User: How does a minibinder grip a site that mixes a cluster of acidic side chains with an exposed strand edge and a few hydrophobic residues? The target is a DUF1488 domain-containing protein from Ferrimonas.

Target sequence: MNQQILFNDLLDIKWQQGTVAFSAQWGGSSVLCLIGIDQLAKRSGQTIGNAEQAGVVFEQLRFELEEEAEILIEDEAFDAQGRIWLGHPAC

Starting binder: NRVLDLIVERVEREGEIRARRERDRARLEFRGNTMIEWLDGGMLYVPTPESLRIYRVNMSDSELVDFMFELAQEWVEKVKAQ

Here is the predicted structure of the unmutated complex.
């Protein structure tokens, strides 16, 4: 079944937890997508020292991250809480 | 700047929330803490105790200002509840 996936523009950056969250709408349901700040630094080759810098780096990679999230959503690769993890460590 | 004018008008009525205006941004503050920072170009930075939220907004100037004060009031109520 071909359903449209639409990402919003809200980022939620939890510095102490080391995550960046963003959301998509998929078939009328909200899907939470997460990426580790360590993953952002690794993918960009940049050092990230605070939440604002994490947001800047995320925006540089946004297109690629949203494409990866789309693939994972279409594969229904949700975790136990119904979330999508980008660059997920081994289960 | 219409958004900045509306912010100033609203702050004069609200009492506890203060606004600091700069050339290309505005900050809404409560008890010396920044709750919301609006950047010309449509970006909102909203620090919370747990996270930094970044919004790219596409709404009318009036709706944007209402949204900003809704977020600010939520923050004020959380601080008062502590």
């Amino acid at each position: 079944m071909n359903q449209q996936i639409l990402f919003n523009d809200l980022l939620d950056i939890k510095w102490q937890q080391g995550t960046v969250a963003f959301s998509a709408q998929w078939g009328g349901s909200s899907v939470l997508c997460l990426i580790g700040i360590d993953q952002l630094a690794k993918r960009s080759g940049q050092t990230i020292g605070n939440a604002e810098q994490a947001g800047v780096v995320f925006e540089q990679l946004r297109f690629e991250l949203e494409e990866e999230a789309e693939i994972l959503i279409e594969d229904e690769a949700f975790d136990a809480q119904g979330r999508i993890w980008l660059g997920h460590p081994a289960c | 700047n219409r958004v900045l004018d509306l912010i100033v008008e609203r702050v004069e009525r609200e009492g506890e929330i203060r606004a600091r205006r700069e050339r290309d941004r505005a900050r809404l503050e409560f008890r010396g803490n920044t709750m919301i920072e609006w950047l010309d170009g449509g970006m909102l930075y909203v620090p919370t105790p747990e996270s930094l939220r970044i919004y790219r907004v596409n709404m009318s100037d009036s709706e944007l200002v209402d949204f900003m004060f809704e977020l600010a009031q939520e923050w004020v109520e959380k601080v008062k509840a502590q």

Advisor: It has to satisfy backbone, charge and shape together. In the 82-residue starting design, the fifth strand pairs with the target's strand, binder L52 and I54 making backbone hydrogen bonds to target I13 and L11. Neighboring side chains reach the target's D9, L10, D12 and K14, and its helical A51, E52 and E59. All structures and binding effects here come from computation, not measurement. Each trial modifies the best design so far, the incumbent, and is compared with it.

User: What happens with S51→N and R53→L?

Advisor: Binder S51 hydrogen-bonds to target D12 and touches K14, while R53 lies against L10 and forms a salt bridge with D12. The variant ranks worse and is dropped. It has no reliable pose. Disturbing both partners of D12 is a plausible cause, though the two effects cannot be separated.

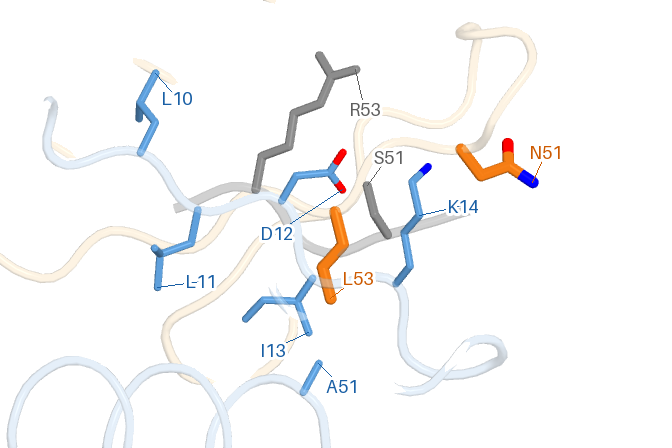
S51→N and R53→L near target L10, D12 and K14, with old side chains gray, new ones orange and target residues blue. Here and below, any dashes link polar atoms that lie close in one sampled model; some don't hold up in repeat predictions, and the text doesn't count them.

User: And L52→A with R56→K?

Advisor: Besides pairing backbones, binder L52 rests against target A51 and E52. Binder R56 touches D9 and makes a salt bridge to E59. Predicted affinity is lower, and the incumbent stays. The binder's placement becomes uncertain. Alanine offers less nonpolar surface, and lysine keeps the charge without arginine's broad hydrogen-bonding group; either could matter.

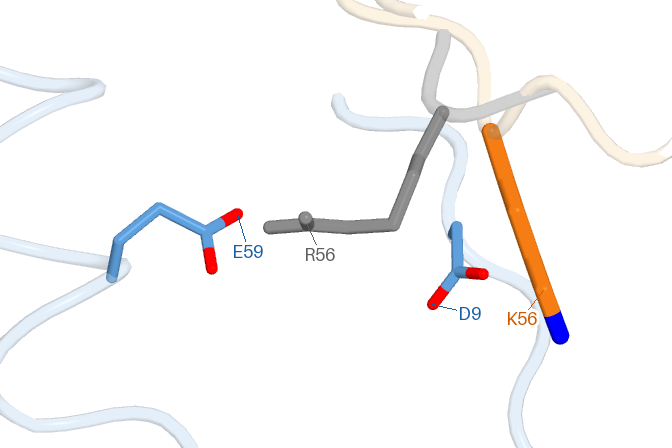
R56→K beside target D9 and E59, with the variant laid onto the earlier design's pose.

User: What about L52→H and R56→Y?

Advisor: These replace the same leucine by target A51 and arginine by E59. This pair ranks worse and is discarded. No dependable pose emerges, perhaps because a polar ring suits the leucine's space poorly, or because tyrosine brings no positive charge to the acids.

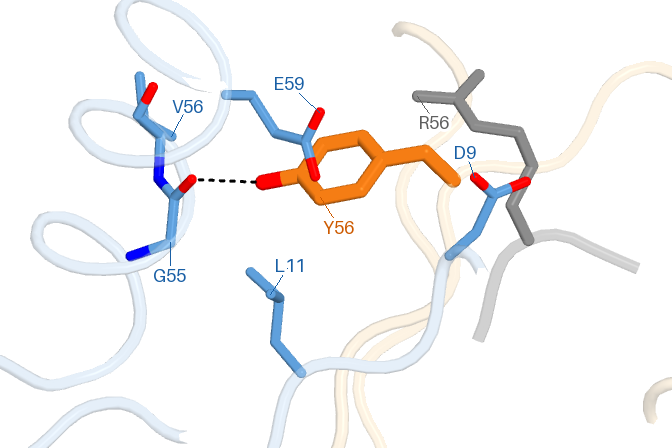
R56→Y with target D9, L11, G55, V56 and E59.

User: How does R53→S fare?

Advisor: The binder gives up the arginine touching target L10 and D12. The design ranks worse, so R53 remains. The complex is no longer confidently modelled. This single substitution implicates the arginine directly: serine is uncharged and probably too short to replace its contacts.

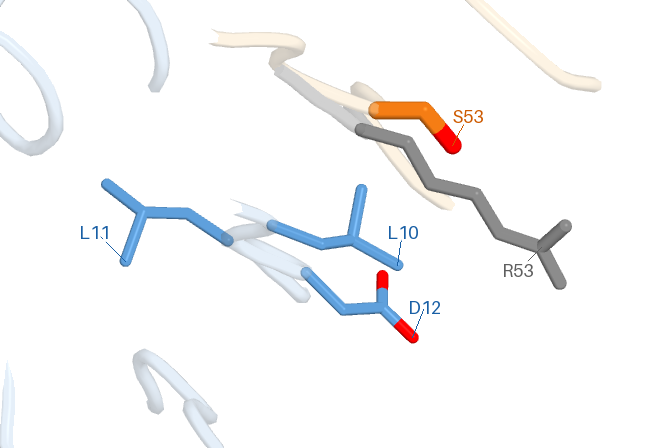
R53→S near target L10, L11 and D12.

User: What comes of L52→V with R56→N?

Advisor: Again the outgoing residues contact target A51 and E52, and D9 and E59, respectively. The result is lower predicted affinity, and neither is kept. The pose is unresolved. Valine suits strands but has less reach than leucine, while asparagine is short and neutral, so both may leave contacts unmade.

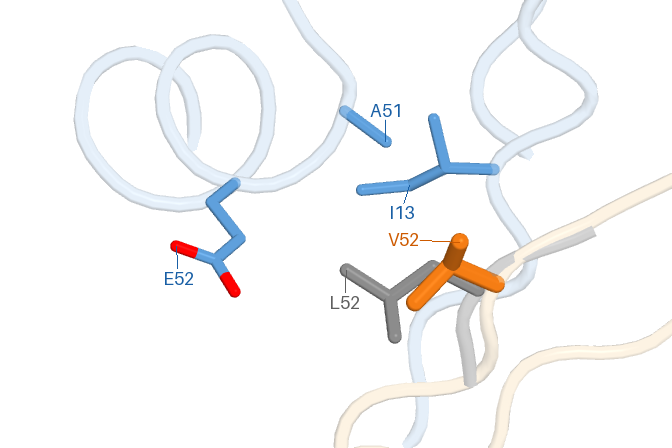
L52→V beside target I13, A51 and E52.

User: What does Y45→F do?

Advisor: Binder Y45, on the fourth strand, leans against target E52. Predicted affinity is essentially unchanged, and the incumbent keeps tyrosine. Phenylalanine makes the same contact, suggesting that the hydroxyl contributes little.

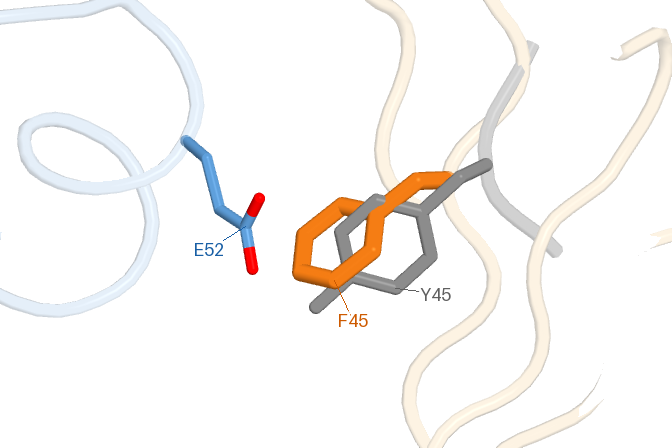
Y45→F next to target E52.

User: And L52→F?

Advisor: This changes only the binder leucine lying against target A51 and E52. It ranks worse, leaving leucine in place. There is no trustworthy pose. Since phenylalanine is also hydrophobic, shape probably matters here: a rigid ring may not fit while the backbone pairs with I13.

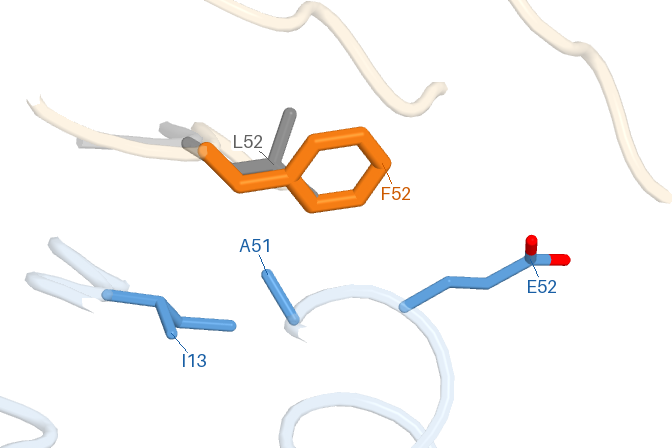
L52→F beside target I13, A51 and E52.

User: How about M43→F with P47→Y?

Advisor: Both sit on the binder's fourth strand, without steady target contact. Predicted affinity is higher, and this becomes the incumbent. F43 now rests against target E59, and Y47 grazes E52. The rings may extend the contact along the target's helix, and replacing proline may regularize the strand, but neither substitution can be credited alone.

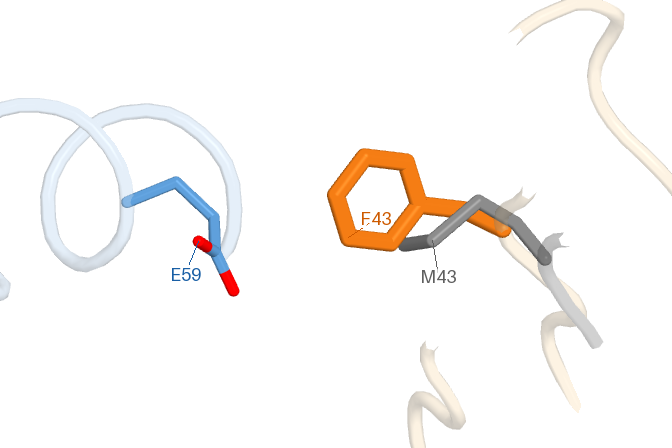
M43→F near target E59.

User: What about L71→F and K78→E?

Advisor: These lie in the binder's second helix, and neither consistently touches the target. The pair ranks better and is carried forward. The new residues make no steady contact either, although binder R25 gains a salt bridge to target E52. The effect may be indirect; the contacts do not explain how it arises.

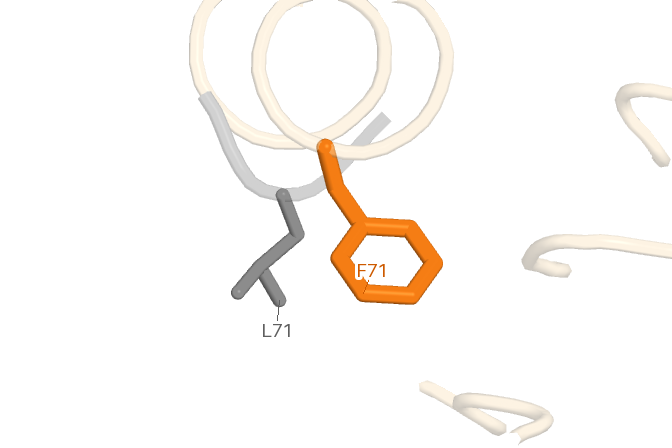
L71→F, with no target residue close enough to be drawn.

User: What does R53→S do in this background?

Advisor: Binder R53 now lies against target D12 and still forms their salt bridge. Predicted affinity is far lower, so arginine stays. Once more no convincing pose appears, suggesting that the gains elsewhere cannot substitute for this charge pair.

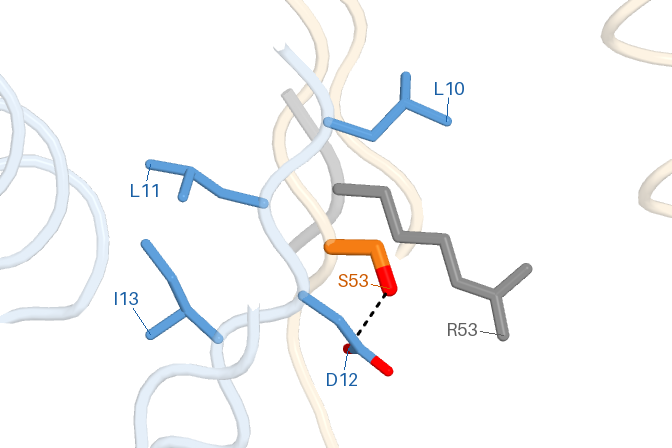
R53→S near target L10, L11, D12 and I13.

User: And Y55→L with F71→L?

Advisor: Binder Y55 covers target L10, while F71 has no steady target contact. The combination ranks worse and is set aside. L55 still touches L10 and L71 remains out of contact, but a salt bridge that binder R56 has been making to target D9 disappears. That loss may contribute, though it cannot be assigned to either substitution.

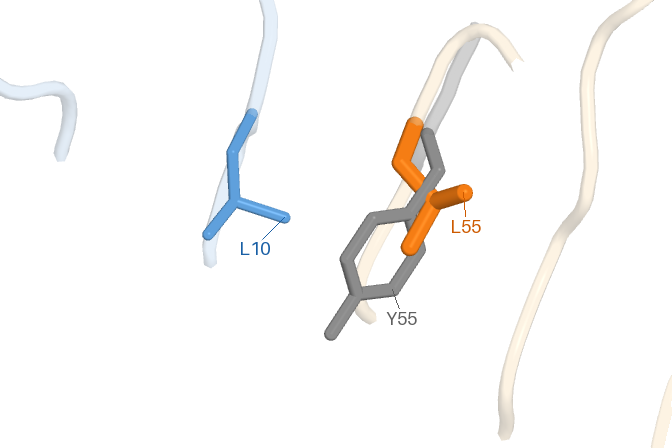
Y55→L beside target L10.

User: What happens with Y45→H and Y55→L?

Advisor: The two binder tyrosines contact target E52 and L10, respectively. This design ranks better and takes over as incumbent. H45 and L55 keep those same partners, so the contacts offer no clear explanation. Histidine may suit the acidic neighborhood. Leucine at 55 is evidently tolerated, which hints that removing F71 is the liability in the previous trial, without proving it.

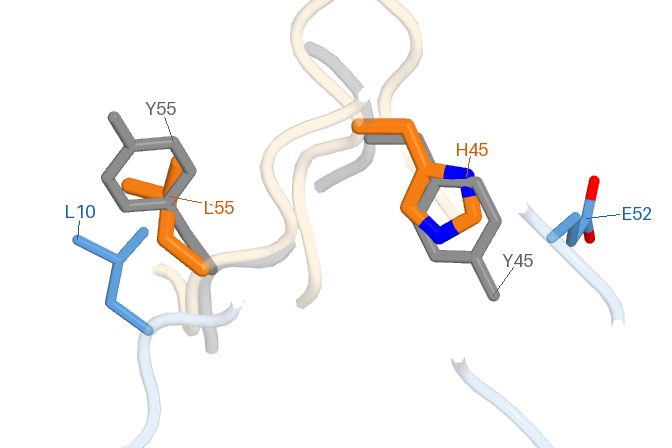
Y45→H and Y55→L with target E52 and L10.

User: How do S51→E and L52→K fare?

Advisor: Binder S51 hydrogen-bonds to target D12 and touches K14; L52 nestles against I13, A51 and E52. The variant ranks far worse and is rejected. Its placement is uncertain. Glutamate could be repelled by D12, and lysine puts a charge into a partly nonpolar spot, despite the nearby target E52.

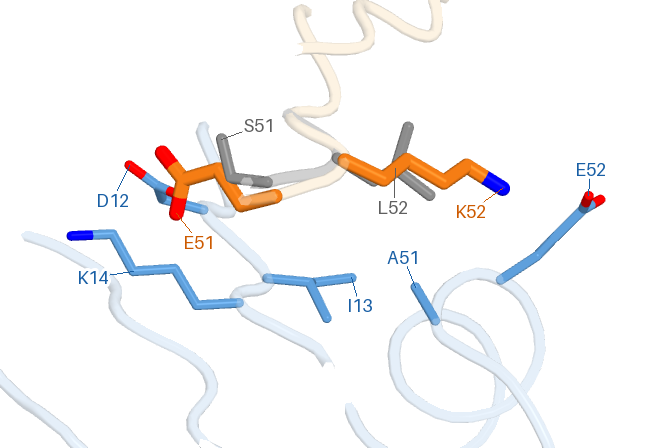
S51→E and L52→K near target D12, I13, K14, A51 and E52, with the variant laid onto the earlier design's pose.

User: What about R25→K with S51→T?

Advisor: Binder R25, on the second strand, forms a salt bridge with target E52, and S51 contacts D12 and K14. Conservative as both substitutions are, predicted affinity is far lower, and the incumbent stands. No reliable pose remains. Threonine's extra methyl might crowd the strand pairing, or lysine might bridge less well.

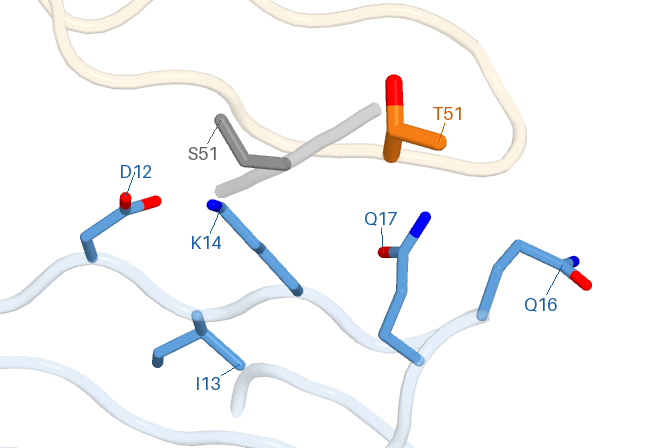
S51→T near target D12, I13, K14, Q16 and Q17.

User: And R56→I?

Advisor: In the incumbent, binder R56 makes a salt bridge to target D9. The substitution ranks far worse and is not adopted. The model cannot place this binder confidently. Isoleucine offers neither charge nor side-chain hydrogen bonds to an acidic patch. Together with the paired lysine, tyrosine and asparagine variants, this suggests a need for arginine's reach and charged group.

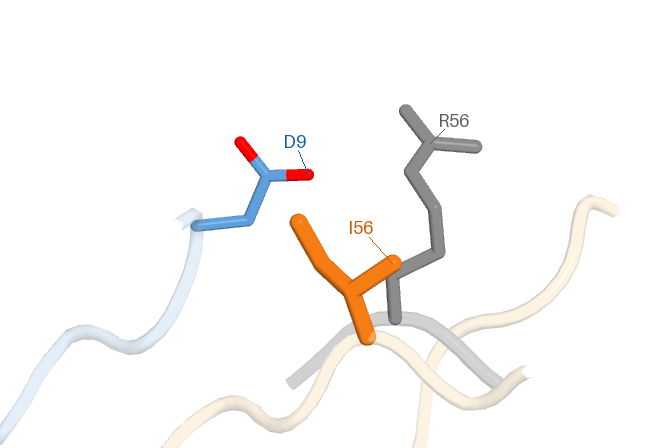
R56→I beside target D9, with the variant laid onto the earlier design's pose.

User: What does E37→L do?

Advisor: Binder E37, on the third strand, sits close to the similarly charged target E52. Predicted affinity is higher, making this the incumbent. L37 has no steady target contact, so relief of repulsion is the likely reason. Elsewhere, binder F43 regains contact with E59, and R56 settles against D9 and bridges to E59. The R25 salt bridge to E52 and the S51 hydrogen bond to D12 vanish, so neither appears indispensable.

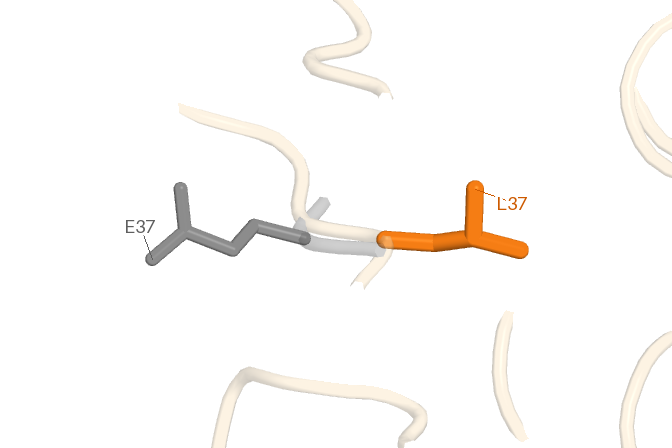
E37→L, with no target residue close enough to be drawn.

User: Which design is best overall?

Advisor: The one carrying E37→L, M43→F, Y45→H, P47→Y, Y55→L, L71→F and K78→E. It ranks far better than the start, and its predicted interface is confident.

Final binder: NRVLDLIVERVEREGEIRARRERDRARLEFRGNTMILWLDGGFLHVYTPESLRILRVNMSDSELVDFMFEFAQEWVEEVKAQ

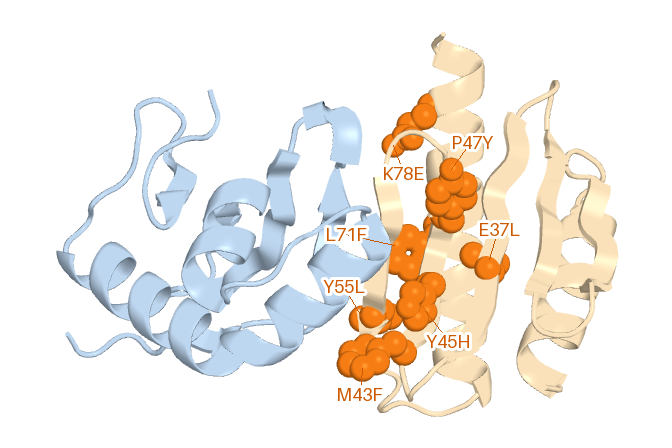
The final complex, with the target pale blue, the binder pale orange and side chains that differ from the start as orange spheres.

User: So what does this target want from a binder?

Advisor: The predictions favor a strand paired through binder positions 52 and 54 to target I13 and L11, with I54's side chain against I13. They favor leucine at 52, against target A51 and E52, and arginines at 53 and 56, the first bridging to D12, the second to D9 and E59. Serine at 51, beside target K14, is the safest choice, though it is never replaced alone.

Around that core, the best model has binder F43 against target E59, L55 and F71 against L10, and N58 hydrogen-bonded to D9. Position 45 accommodates several kinds of ring.

The predictions argue against removing either arginine, putting a bulky ring at 52, or placing an acid at 37 near target E52. Two like-charge approaches persist, binder D40 near target E52 and binder R56 near target R62, and their cost is unknown.